Student: The target is the ribosomal processing cysteine protease Prp from Clostridia: MVRVEIFEDDAGRIAAFQVEGHAGFGESGEDLVCAAVSVLTQTAVLGLEHHLDASPEVEVDKGRLRCTLPVLTVKNAERAEVILRTMYLGLMAIAENYDQYIQVKMRRWTGC

The starting binder is a nanobody, numbered sequentially along its chain: EVQLVESGGGLVQAGGSLRLSCVASGINVEYHIMAWYRQPPGNERDWVATIGILKTKYADSVKGRFTVSRDNAKNTLYLQMNSLEPEDTATYYCWDQNEDIWGQGTLVTVSS

How does it sit?

Tutor: The structures and binding effects here are a prediction model's best guesses, and none is measured. The binder's CDR1 and CDR2 loops lie against a helical stretch of the target, from Arg85 to Asn97. CDR3 reaches from that helix to a strand carrying target Val104 to Arg107.

Student: What happens with binder replacements Ile33 to Val and Glu99 to Pro?

Tutor: Ile33 rests against target Met92 and Glu96, while Glu99 hydrogen-bonds to the target's Met106 backbone and pairs with Arg107. Expected binding is about the same, so the starting design remains the current lead. Both positions give up most of their contact, but binder Asn98 trades target Tyr88 and Met92 for Met106, perhaps compensating.

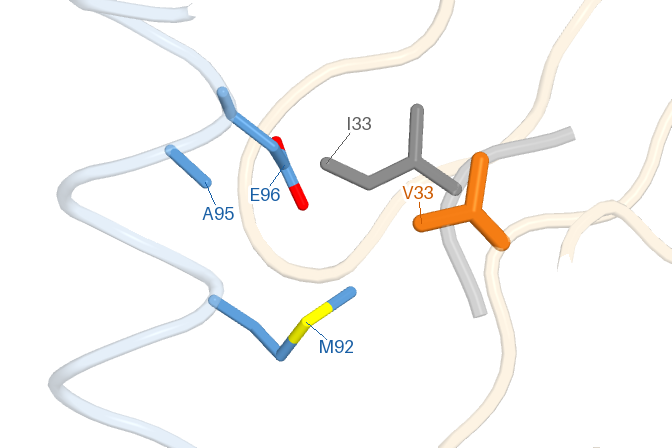
Ile33 to Val near target Met92 and Glu96, with the old side chain gray, the new one orange and target residues blue. Each close-up shows one of several predicted models, with close polar atoms joined by dashes; the text counts only contacts that most of the models share.

Student: And Tyr31 to Leu with Asn98 to Asp?

Tutor: Tyr31 lies against target Arg85, Tyr88 and Leu89. Asn98 touches target Met92 and hydrogen-bonds to Tyr88 and the Val104 backbone. This candidate is expected to be a far weaker binder, with no reliable placement. Losing the aromatic ring or the amide's hydrogen-bond donor could be responsible.

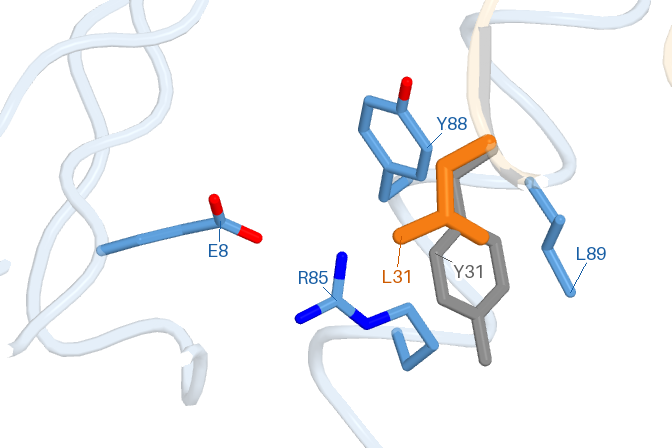
Tyr31 to Leu, overlaid on the earlier pose, near target Arg85, Tyr88 and Leu89.

Student: What about Tyr31 to Ile and Ile53 to Phe?

Tutor: Both original residues touch target Leu89, and Ile53 also meets target Met92. A much weaker binder is expected. Its position is uncertain, but greasiness alone may not substitute for shape here.

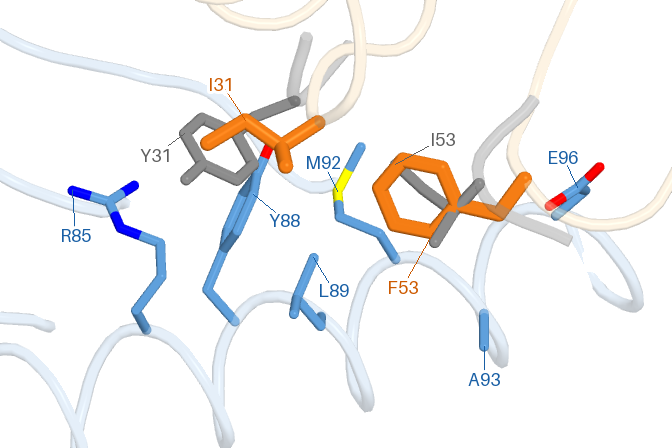
Tyr31 to Ile and Ile53 to Phe near target Tyr88, Leu89 and Met92.

Student: Gly52 to Leu and Lys55 to Arg?

Tutor: Gly52 grazes target Glu96, and Lys55 hydrogen-bonds to target Glu96 and Asn97. Predicted binding is far weaker, without a dependable pose. There may be little room for a side chain at 52.

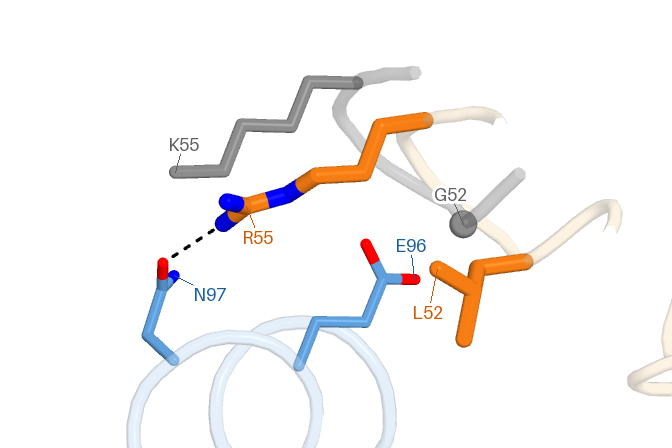
Gly52 to Leu and Lys55 to Arg near target Glu96 and Asn97.

Student: How about Ile53 to Leu with Lys55 to Leu?

Tutor: Ile53 covers target Leu89 and Met92, and Lys55 bonds to target Asn97. This is expected to be a much weaker binder, and its contacts are unresolved. Leucine's different branching at 53, or its lack of a polar tip at 55, might matter.

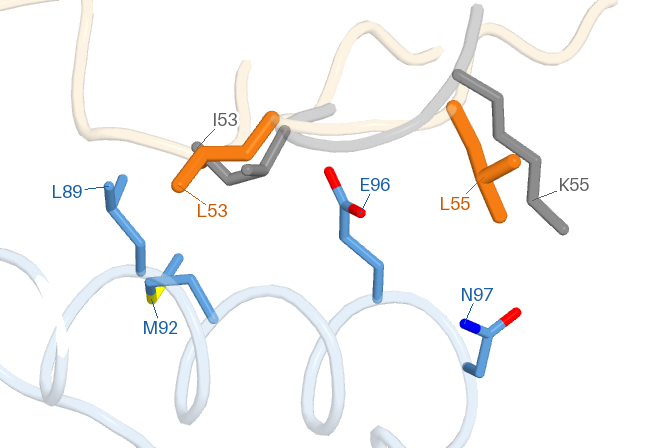
Ile53 to Leu and Lys55 to Leu near target Leu89, Met92 and Asn97.

Student: Leu54 to Thr and Asn98 to Thr?

Tutor: Leu54 touches target Ala93 and Glu96, while Asn98 links target Tyr88, Met92 and Val104. Predicted binding hardly changes, and neither replacement is kept. Thr54 adds a hydrogen bond to target Glu96, possibly offsetting the bonds that Thr98 loses.

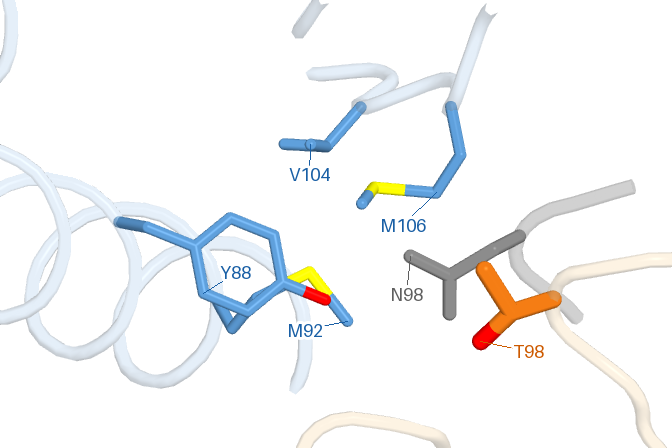
Asn98 to Thr near target Tyr88, Met92 and Val104.

Student: What of Gly52 to Arg and Asn98 to Leu?

Tutor: Gly52 sits beside target Glu96, and Asn98 bonds to target Tyr88 and Val104. The expectation is a far weaker binder. With no trustworthy pose, crowding at 52 and lost polarity at 98 are only guesses.

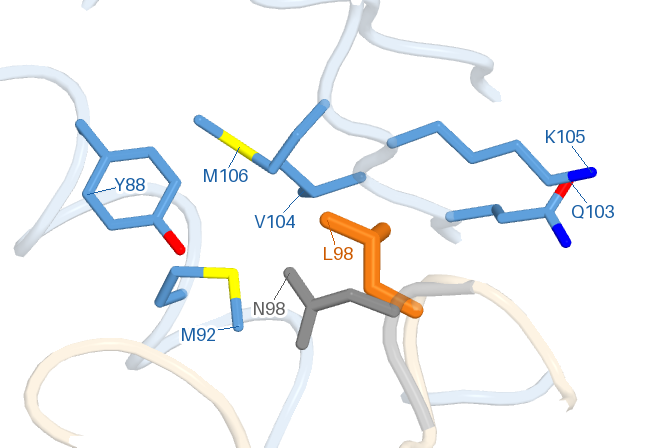
Asn98 to Leu, overlaid on the earlier pose, near target Tyr88, Met92 and Val104.

Student: Tyr31 to Asp with Asn98 to Tyr?

Tutor: Both original residues contact target Tyr88. Binding is predicted to weaken sharply, and no clear placement emerges. Aspartate plausibly suits the hydrophobic surface poorly, though the bulk at 98 could also hurt.

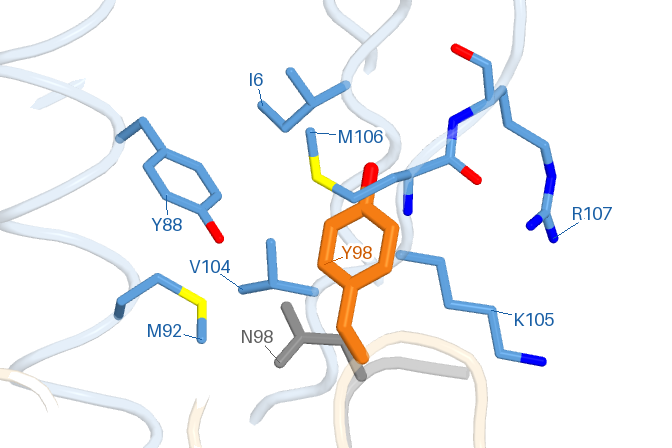
Asn98 to Tyr, overlaid on the earlier pose, near target Tyr88, Met92 and Met106.

Student: And Ile53 to Val with Asn98 to Asp?

Tutor: Ile53 and Asn98 share target Met92. This candidate is expected to be a far weaker binder and cannot be placed reliably. Valine may cover less surface, while aspartate would bring a charge beside methionine.

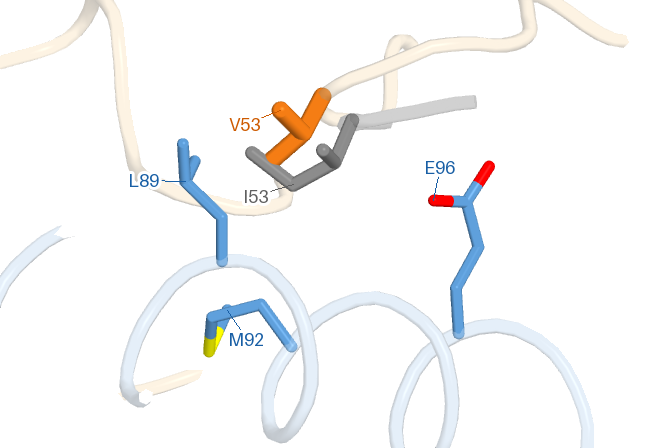
Ile53 to Val, overlaid on the earlier pose, near target Leu89 and Met92.

Student: Ile53 to Phe and Leu54 to Val?

Tutor: The original pair spans target Leu89, Met92, Ala93 and Glu96. A weaker binder is expected, so the starting design still leads. The pose is uncertain, but both candidates carrying Phe53 lose ground, suggesting the ring fits poorly.

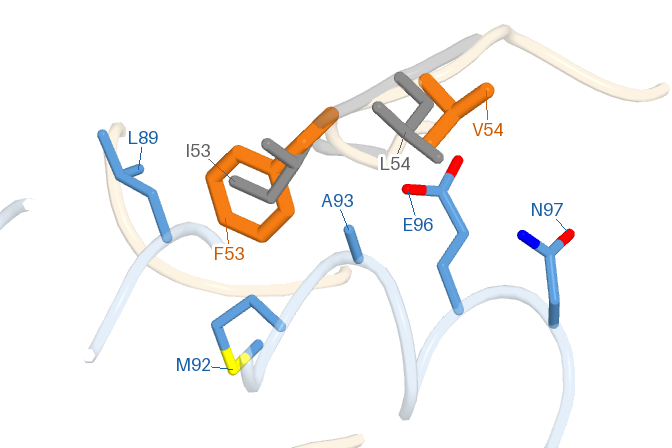
Ile53 to Phe and Leu54 to Val near target Leu89, Met92 and Ala93.

Student: What about Gln97 to Asp and Asp100 to Glu?

Tutor: Binder Gln97 brushes target Ala95 and Asp99, and binder Asp100 has no lasting contact. This is expected to be a far stronger binder, and it becomes the current lead. Glu100 forms a salt bridge with target Lys105, probably helped by its longer reach, and Asp97 lies nearby. Binder Asn98 also shifts from the helix to bond with target Lys105 and Met106. Either replacement could contribute.

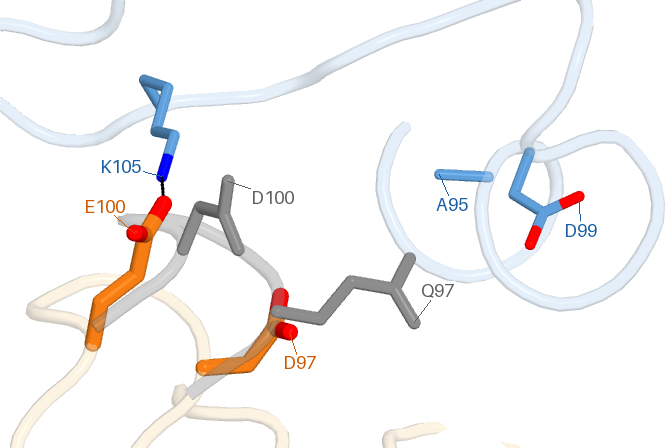
Gln97 to Asp and Asp100 to Glu near target Ala95, Asp99 and Lys105.

Student: Asn28 to Arg and Lys55 to Arg?

Tutor: Asn28 has no regular partner, while Lys55 bonds to target Glu96 and Asn97. A stronger binder is expected, and both replacements carry forward. Arg55 keeps those bonds. Arg28 reaches the target's Gly12 backbone, which may outweigh approaching the positive target Arg85. Arginine's acceptability at 55 also points to Leu52 as the likelier problem in their earlier pairing.

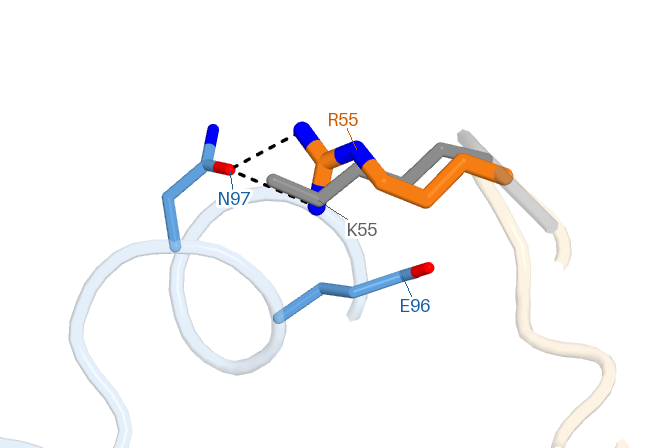
Lys55 to Arg near target Glu96 and Asn97.

Student: How do Ile33 to Lys and Glu99 to Met fare?

Tutor: In the current lead, Ile33 touches target Met92, and Glu99 only skims target Met106 and Arg108. The candidate is expected to be a stronger binder and takes over. Lys33 makes little contact, but Met99 and binder His32 settle against target Met106. Binder Asp97 gains a salt bridge and backbone bond to target Lys105, while binder Asn98 loses hydrogen bonds to that strand. Better coverage of the methionine and added charge pairing may explain the gain.

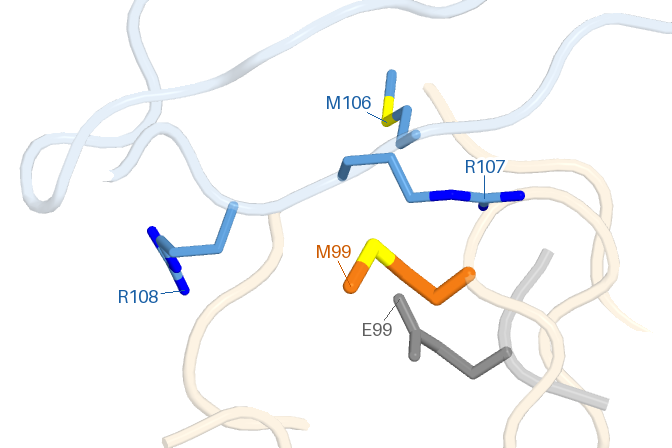
Glu99 to Met near target Met106, Arg107 and Arg108.

Student: His32 to Phe with Gly52 to Phe?

Tutor: His32 meets target Met106, and Gly52 grazes target Glu96. Expected binding is far weaker. The rings rest on those same partners, and binder Asn98 loses target Met92, which hardly explains so large a drop. Still, every candidate enlarging Gly52 fares badly.

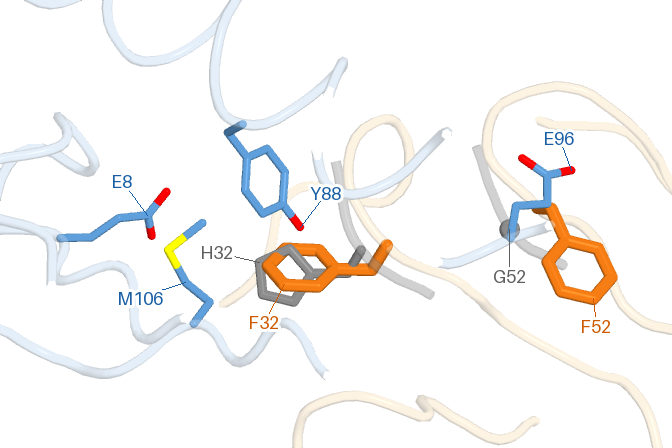
His32 to Phe and Gly52 to Phe near target Glu96 and Met106.

Student: Gly26 to Pro and Arg55 to Pro?

Tutor: Gly26 bonds through its backbone to target Arg108, and Arg55 bonds to target Glu96 and Asn97. This one is expected to be a weaker binder. Pro26 meets target Asp10 instead, Pro55 loses contact, and binder Leu54 leaves target Ala93. Proline's rigidity and missing backbone NH probably cost those bonds.

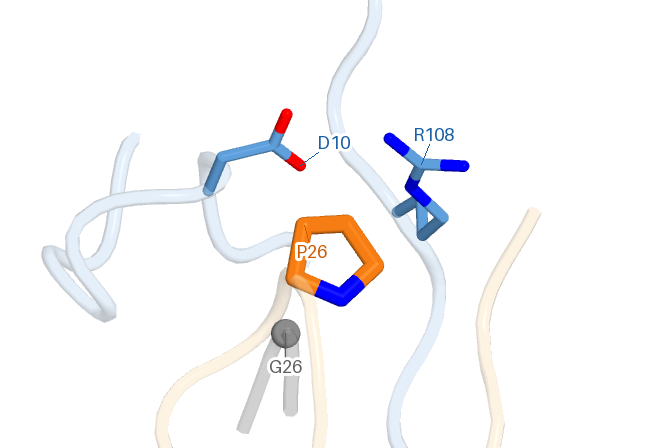
Gly26 to Pro near target Asp10 and Arg108.

Student: Met34 to Leu and Met99 to Phe?

Tutor: Met34 has no stable target contact, and Met99 lies on target Met106. Predicted binding is essentially unchanged, so the current lead stays. Leu34 remains uninvolved, while Phe99 touches target Met106 and Arg107, suggesting either hydrophobic side chain serves at 99.

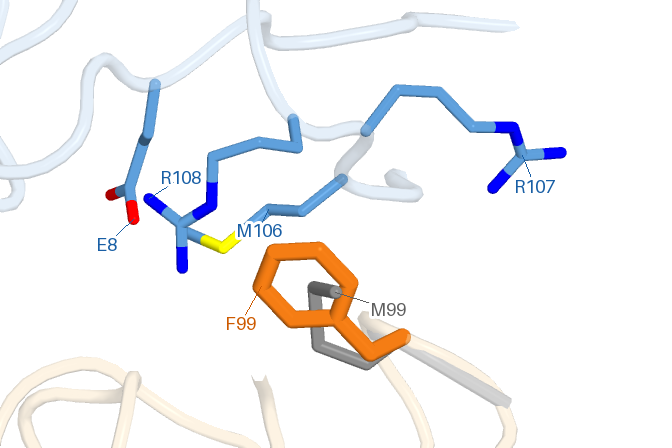
Met99 to Phe near target Met106 and Arg107.

Student: Which design comes out best overall?

Tutor: The one carrying Arg28, Lys33, Arg55, Asp97, Met99 and Glu100: EVQLVESGGGLVQAGGSLRLSCVASGIRVEYHKMAWYRQPPGNERDWVATIGILRTKYADSVKGRFTVSRDNAKNTLYLQMNSLEPEDTATYYCWDDNMEIWGQGTLVTVSS

It is expected to be a far stronger binder than the start, and its interface is confidently modelled.

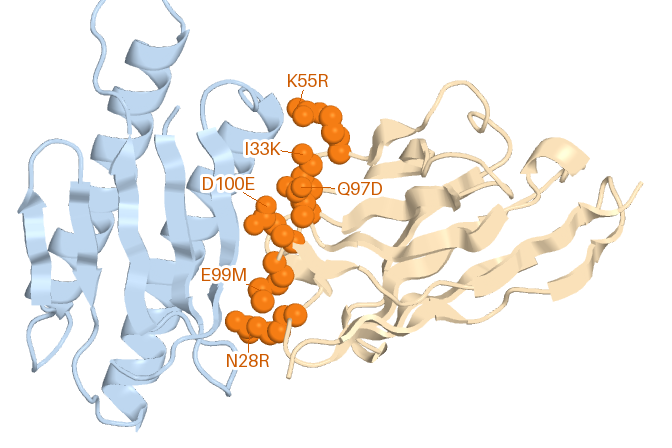
The final complex, with the target pale blue, the binder pale orange and changed side chains as orange spheres.

Student: What does this target want from a binder?

Tutor: Along the target helix, the predictions favor aromatic Tyr31, aliphatic Ile53 and Leu54, and a hydrogen-bonding lysine or arginine at binder position 55. Along the strand, they favor binder acids at 97 and 100 facing target Lys105, with Glu100 also reaching target Arg107. Around target Met106 they favor binder His32, a small polar residue at 98 and a hydrophobic one at 99. Binder Arg28 adds a bond to target Gly12 and, in the final model, a salt bridge with target Glu81.

The predictions argue against enlarging binder Gly52, replacing Tyr31 or Ile53, and putting prolines at 26 and 55. Because the replacements all come in pairs, each single-position preference remains an inference.